Minibinder substitutions against a toxin-antitoxin translational repressor

The target is the cytotoxic translational repressor of a toxin-antitoxin stability system from Alphaproteobacteria.

Target sequence: MQPKKAKAIMDAINKFAAAPNAKHNNVAALNNVSGGFRLRIGDWRASFTLDADAGDVDVFEISPRGGAYR

Starting binder: QYDIVAMTRFFIAAFERQASPAAKEELRDSTRRLRRLLDELEAAGETDDSSLSPEARREFRREFRIFAAAGIEVYMEDSGGKSFTLRFRYRLLQ

A model of the two together, with the target as the first chain:
Amino acid sequence: MQPKKAKAIMDAINKFAAAPNAKHNNVAALNNVSGGFRLRIGDWRASFTLDADAGDVDVFEISPRGGAYR
Amino acid sequence: QYDIVAMTRFFIAAFERQASPAAKEELRDSTRRLRRLLDELEAAGETDDSSLSPEARREFRREFRIFAAAGIEVYMEDSGGKSFTLRFRYRLLQ
């Protein structure tokens, strides 16, 4: 992953975290992770939990989008 | 499974944006060693957490333990060659 992609992912998470109640077409809540979300940007997806009151993001997955290999 | 190289590059980017200059200097050599490991894995196409060699797993454990000893919180769990789980927290910019 290029350094500019890591920055782009972080900026996207931070944008979501600044207004989590707004509409974000590239973010979905995770069904089985309390406070968890999955964000898509470019060729990448990131899964994290957000504690908006503490200002903490716990990232637990970064991976390429889709399963295009078959 | 997940892309451990991408995950670790994201961690380094978060650390460097938020850590004090003193913490970055203290962990400079460890960060350089991690980047070298990531470059080697990426060049070899071994970016999946389940494809890591025993040597690569030991290198990740070594460096993340150094970060933890310096107070930089990183959760890791090595499942004996089947997976290598990372989770790390960063603080929103404030």

None of these binders has been made or tested; every structure and binding effect is a computed prediction.

1. The first candidate changes binder methionine 7 to serine and phenylalanine 10 to alanine, and the modelled interface deteriorates sharply. No reliable complex emerges. Both residues sit on the binder's first helix, Met7 covering target Val59 through Ile62, and Phe10 touching target Ala6, Ile9, Met10, Val59 and Ile62. Shrinking both probably empties a hydrophobic core.

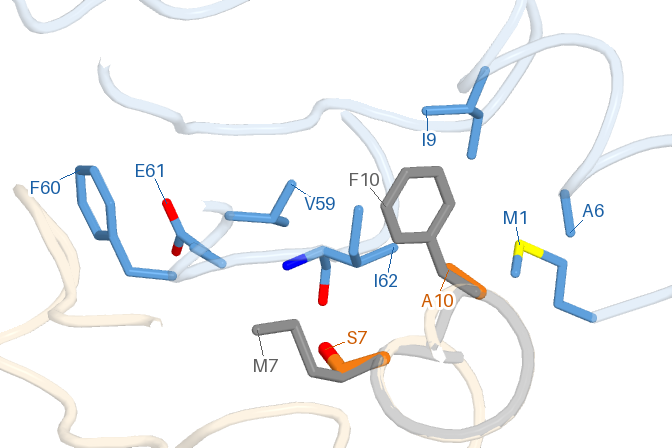
Phe10 to alanine and Met7 to serine, overlaid on the earlier pose near target Ile9, Val59 and Ile62, with old side chains gray, new ones orange and target residues blue. Throughout, dashed lines are the polar contacts of just the one model drawn; the description keeps to bonds found in a majority of the models.

2. Changing leucine 86 to isoleucine and phenylalanine 88 to tryptophan is predicted to be severely damaging. On the binder's second strand, Leu86 only grazes the target, while Phe88 pairs its backbone with target Val59. Either substitution might disturb that pairing, but the placement is too uncertain to tell.

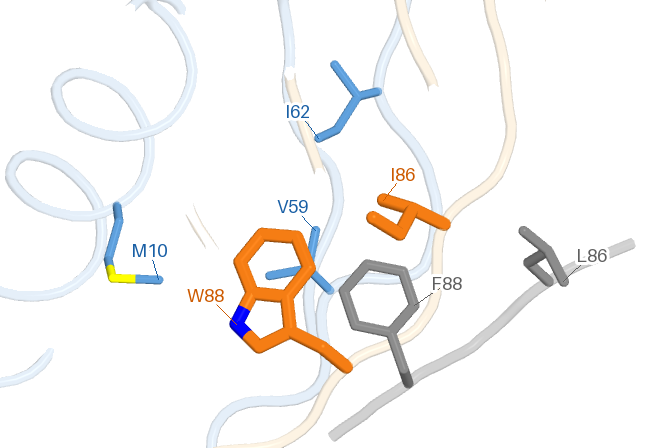
Phe88 to tryptophan and Leu86 to isoleucine, near target Met10, Val59 and Ile62.

3. Alanine 6 to glutamate, with leucine 92 to proline, is predicted to weaken binding greatly, leaving no dependable pose. Glutamate puts charge where alanine nestles against target Met1, Trp44 and Ile62. Proline, lacking an amide hydrogen, could disrupt the backbone bond to target Gly55.

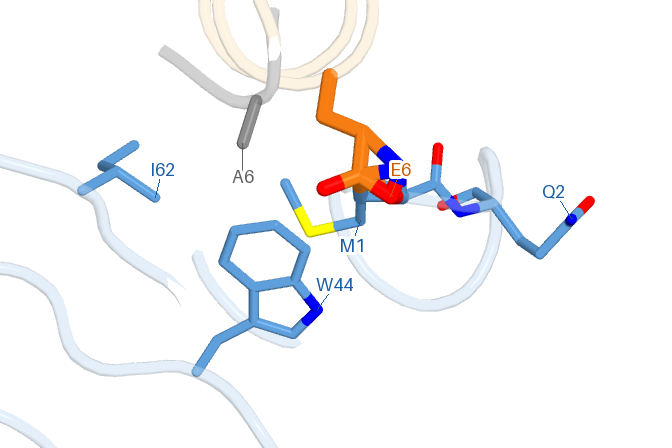
Ala6 to glutamate, near target Met1, Trp44 and Ile62.

4. With aspartate 3 to glycine and glutamine 94 to isoleucine, the modelled interface deteriorates and the docking becomes uncertain. Asp3 merely brushes target Trp44, Ile62 and Pro64, and Gln94 has no lasting partner, so the contacts explain little.

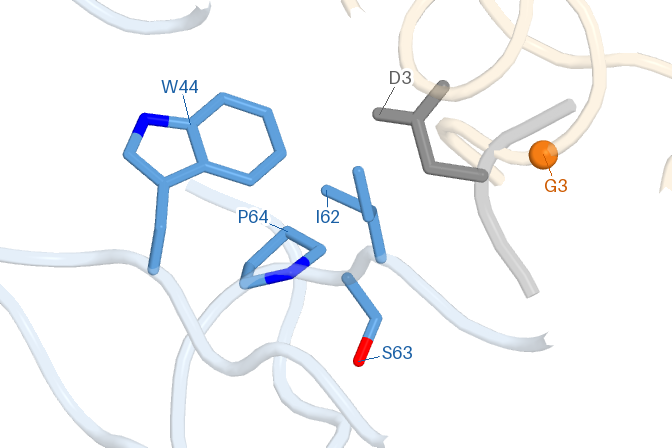
Aspartate 3 to glycine, near target Trp44, Ile62 and Pro64.

5. Next come aspartate 3 to methionine, leucine 86 to serine and leucine 93 to tyrosine, together predicted to be very damaging. No credible pose results, although these positions touch the target lightly at most. The cause may lie in the binder's own fold.

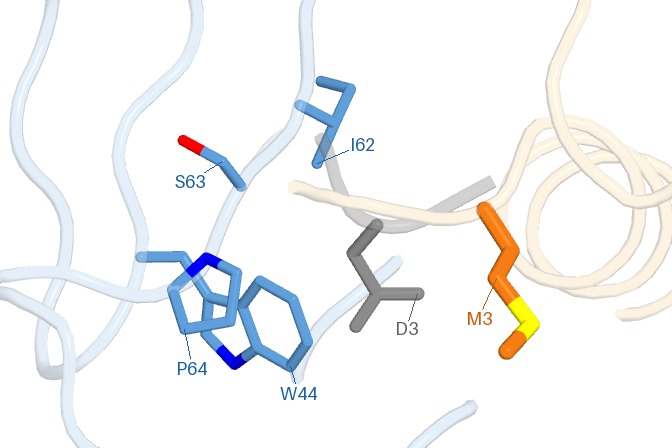
Asp3 to methionine, near target Trp44, Ile62 and Pro64.

6. Methionine 7 to leucine, paired with leucine 92 to alanine, is predicted to be tolerated, with essentially no change. Leu7 still covers target Phe60 and Ile62. Ala92 gives up packing on target Asn14, Ala17 and Val57 but keeps the backbone bond to Gly55, which may matter more. The starting design remains the incumbent.

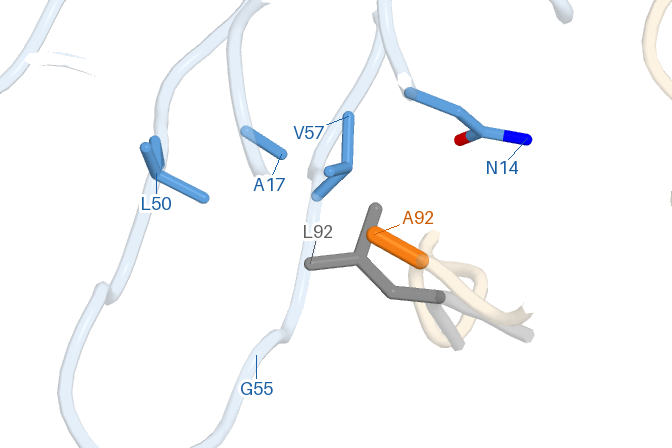
Leu92 to alanine, near target Asn14, Ala17, Gly55 and Val57.

7. This candidate takes tyrosine 2 to valine, alanine 6 to glutamate and methionine 7 to glutamate, and is predicted to weaken binding. The binder finds no trustworthy placement. Adjacent carboxylates would face target Trp44, Val59 and Ile62, a greasy surface that probably cannot repay their loss of water.

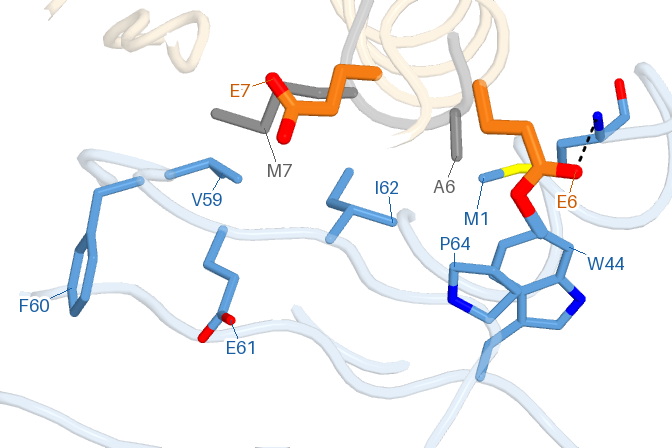
Ala6 and Met7 to glutamate, near target Trp44 and Val59 through Ile62.

8. With glutamine 1 to glutamate and arginine 17 to glutamine, the modelled interface improves greatly. Arg17, on the first helix, forms a salt bridge with target Asp11 but also sits near the positive target Lys7. Neutral Gln17 gives up the bridge and rests against that lysine, plausibly relieving repulsion. Elsewhere, binder Tyr2 hydrogen-bonds to the target's Phe60 backbone, and binder Arg87 pairs with target Asp58. Glu1 makes no regular contact, though its contribution is not isolated. This becomes the incumbent.

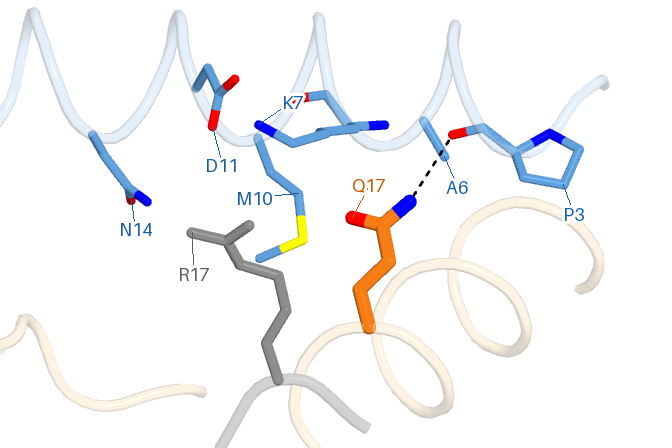
Arg17 to glutamine, near target Lys7, Met10 and Asp11.

9. Phenylalanine 10 to valine, alongside alanine 14 to serine, is predicted to strengthen binding. Valine keeps the ring's hydrophobic partners except target Val59, and serine touches target Met10 as alanine did. The smaller core residue may let the helix settle differently: binder Ala13 now meets target Ala6, Asp3 meets target Trp44, and Gln17 hydrogen-bonds to target Asp11. Both substitutions carry forward.

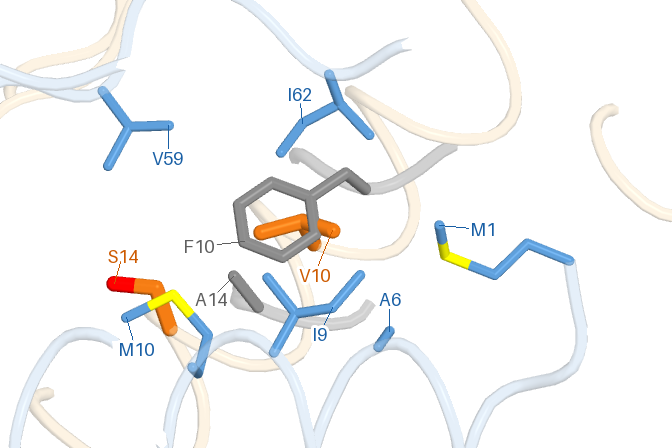
Phe10 to valine and Ala14 to serine, near target Ile9, Met10 and Ile62.

10. Glutamate 1 to phenylalanine, alanine 6 to threonine and phenylalanine 88 to arginine are predicted to be heavily damaging, with no convincing complex. In the incumbent, Phe88 lies against target Met10 and Val59, an awkward place for a charge. Threonine may also crowd target Met1 and Trp44.

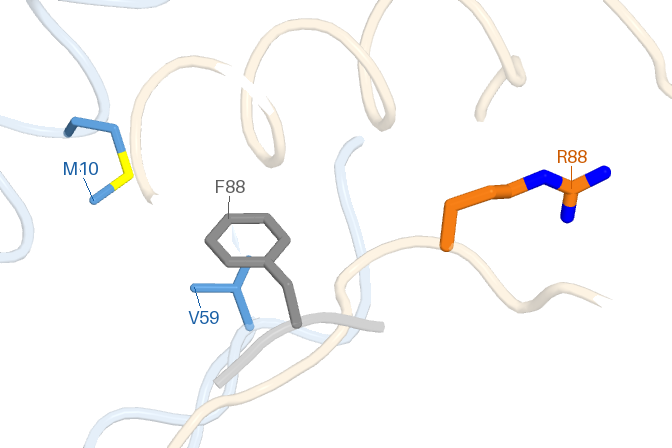
Phe88 to arginine, overlaid on the earlier pose beside target Met10 and Val59.

11. Combining alanine 6 to valine, tyrosine 90 to histidine and leucine 92 to methionine is predicted to weaken binding. His90 retains the hydrogen bonds but loses packing on target Val57, while Met92 trades target Asn14 and Ala18 for Gly55 and Val57. Binder positions 6, 9 and 10 all lose their packing on target Met1, so valine may be displacing the target's amino terminus.

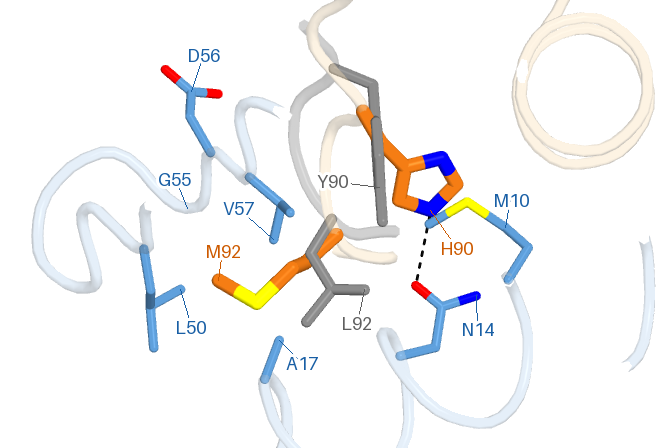
Tyr90 to histidine and Leu92 to methionine, near target Asn14, Ala17 and Val57.

12. Tyrosine 2 to arginine, alanine 13 to valine and arginine 35 to leucine are together predicted to be advantageous. Arg2 lies against target Glu61, which tyrosine only skimmed, and their charges are complementary. Val13 reaches beyond target Ala6 to Lys7 and Met10, while Leu35, on the second helix, stays clear of the target. The credit cannot be divided, and all three enter the new incumbent.

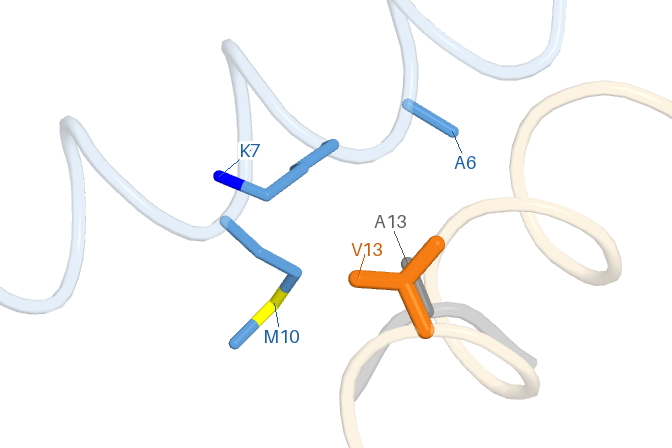
Ala13 to valine, near target Ala6, Lys7 and Met10.

13. After methionine 7 to histidine, glutamine 18 to histidine and glutamate 77 to arginine, the modelled interface deteriorates badly. The binder docks differently, and position 7 no longer holds target Val59 through Ile62. Since the other two positions have no stable target contact, the polar ring at 7 is the likeliest cause.

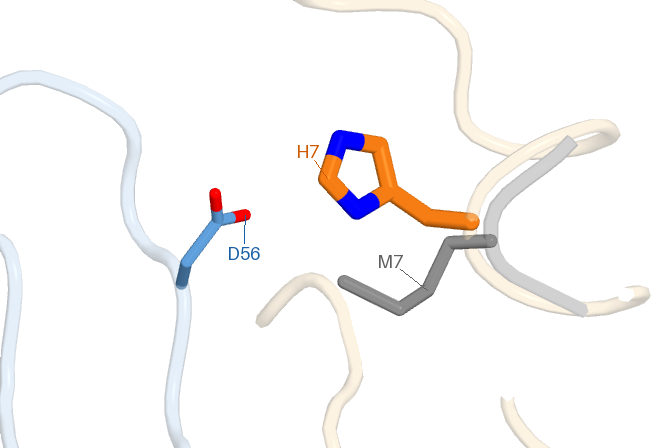
Met7 to histidine, with the earlier binder overlaid on the new pose, near target Asp56.

14. Glutamate 42 to lysine, tyrosine 90 to valine and arginine 91 to asparagine are predicted to weaken binding substantially. Position 42, on the second helix, loses its hydrogen bond to the target's Met1 backbone. Val90 keeps the strand pairing but loses the bond to target Asn14 and the packing on Val57. Asn91 exchanges a salt bridge with target Asp56 for hydrogen bonds to Asp56 and Ala54, apparently insufficient compensation.

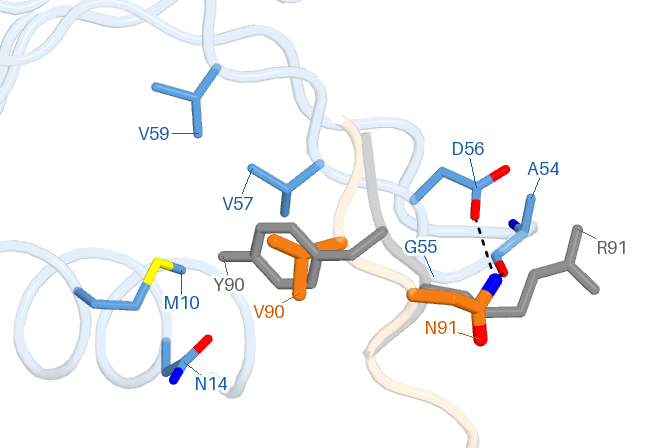
Tyr90 to valine and Arg91 to asparagine, near target Asn14, Asp56 and Val57.

15. With glutamate 1 to leucine and valine 10 to threonine, the modelled interface deteriorates steeply and no secure pose remains. Threonine has valine's shape, but would bury a hydroxyl among target Ile9, Met10 and Ile62. That seems a likelier cause than the peripheral position 1.

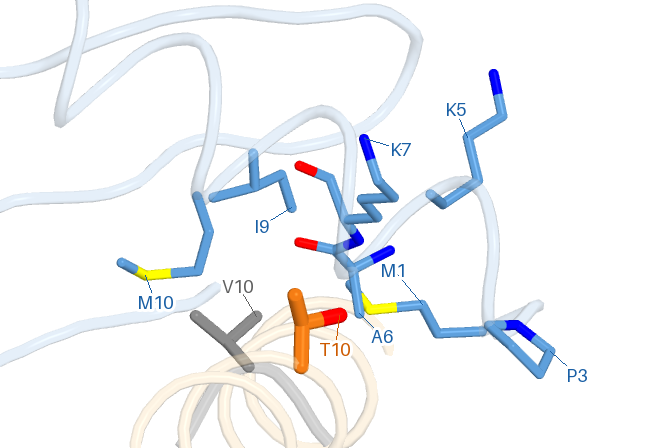
Val10 to threonine, overlaid on the earlier pose near target Ala6, Ile9 and Met10.

16. Aspartate 3 to leucine, with arginine 87 to lysine, is predicted to be strongly damaging. Leu3 still touches target Trp44 but loses the backbone bond to Ile62. Lys87 stays on target Phe60 without the salt bridge to Asp58, suggesting that positive charge alone is not enough. Binder Gln17 also loses its bond to target Asp11.

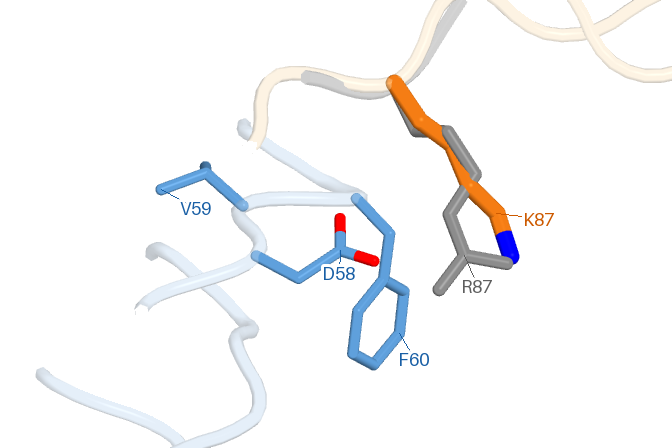
Arg87 to lysine, near target Asp58 and Phe60.

17. Glutamate 1 to aspartate and valine 13 to serine are predicted to be tolerated, leaving the incumbent in place with little to separate them. Asp1 remains at the fringe, near target Ser63 and Pro64. Ser13 keeps only target Ala6, so valine's extra packing may be dispensable.

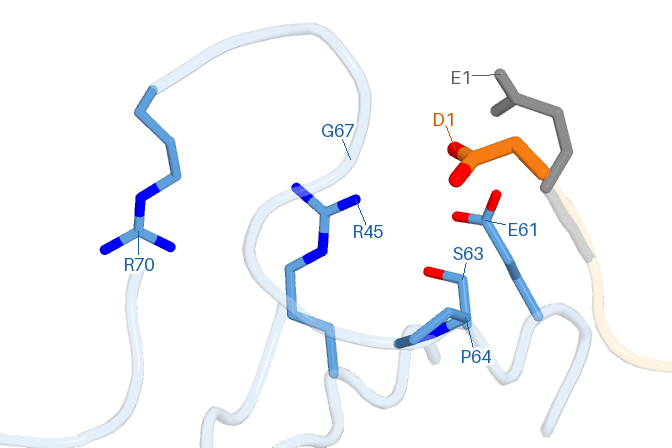
Glu1 to aspartate, near target Ser63, Pro64 and Gly67.

18. For arginine 2 to lysine, glutamine 17 to tyrosine and arginine 87 to tryptophan, the modelled interface deteriorates. Lys2 still meets target Glu61. Tyr17 keeps the bond to target Asp11, swaps Asn14 for Lys7 and adds packing on Met10. Trp87 stays on target Phe60 but cannot bridge to Asp58, a loss shared with candidate 16 and a plausible cause.

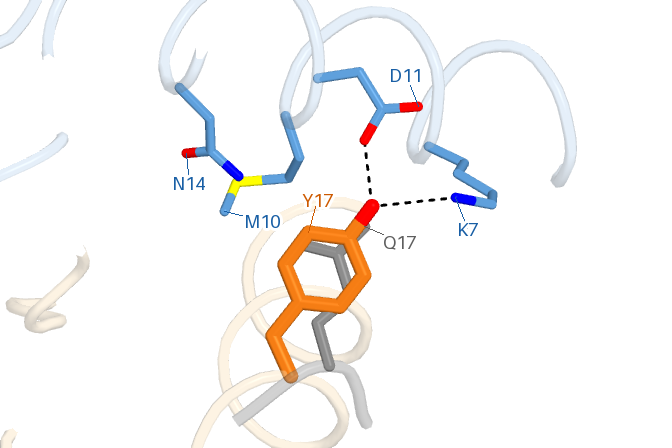
Gln17 to tyrosine, near target Lys7, Met10, Asp11 and Asn14.

The best design overall is candidate 12, with a confidently modelled interface and predicted binding far better than the start's. It carries Glu1, Arg2, Val10, Val13, Ser14, Gln17 and Leu35.

Final binder: ERDIVAMTRVFIVSFEQQASPAAKEELRDSTRRLLRLLDELEAAGETDDSSLSPEARREFRREFRIFAAAGIEVYMEDSGGKSFTLRFRYRLLQ

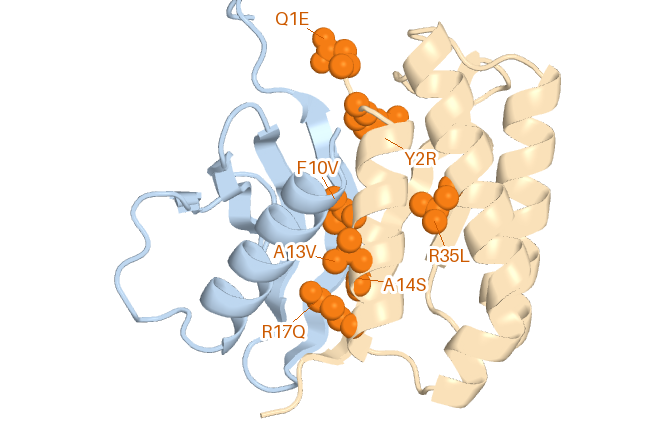
The final complex, with the target pale blue, the binder pale orange and side chains that differ from the start as orange spheres.

So what does this target want? Since substitutions always come in groups, each preference is an inference. The predictions favor a nonpolar helix face against target Met1, Ile9, Met10, Trp44 and Ile62: small alanine at binder position 6, methionine or leucine at 7, and valine at 10. At 17, they favor neutral glutamine, which hydrogen-bonds to target Asp11 and Asn14 without repelling Lys7.

They also favor a binder strand whose backbone pairs at 88, 90 and 92 with target Val59, Val57 and Gly55. Phe88 and Tyr90 supply aromatic packing, while Arg87, Arg89 and Arg91 meet target Asp58 and Asp56. At the edges, Asp3 and Glu42 are worth keeping for their bonds to the target backbone, whereas positions 13 and 92 appear to accept smaller side chains. What the predictions disfavor is polarity or charge at 6, 7, 10 and 88, proline in the pairing strand, and losing the salt bridge from Arg87.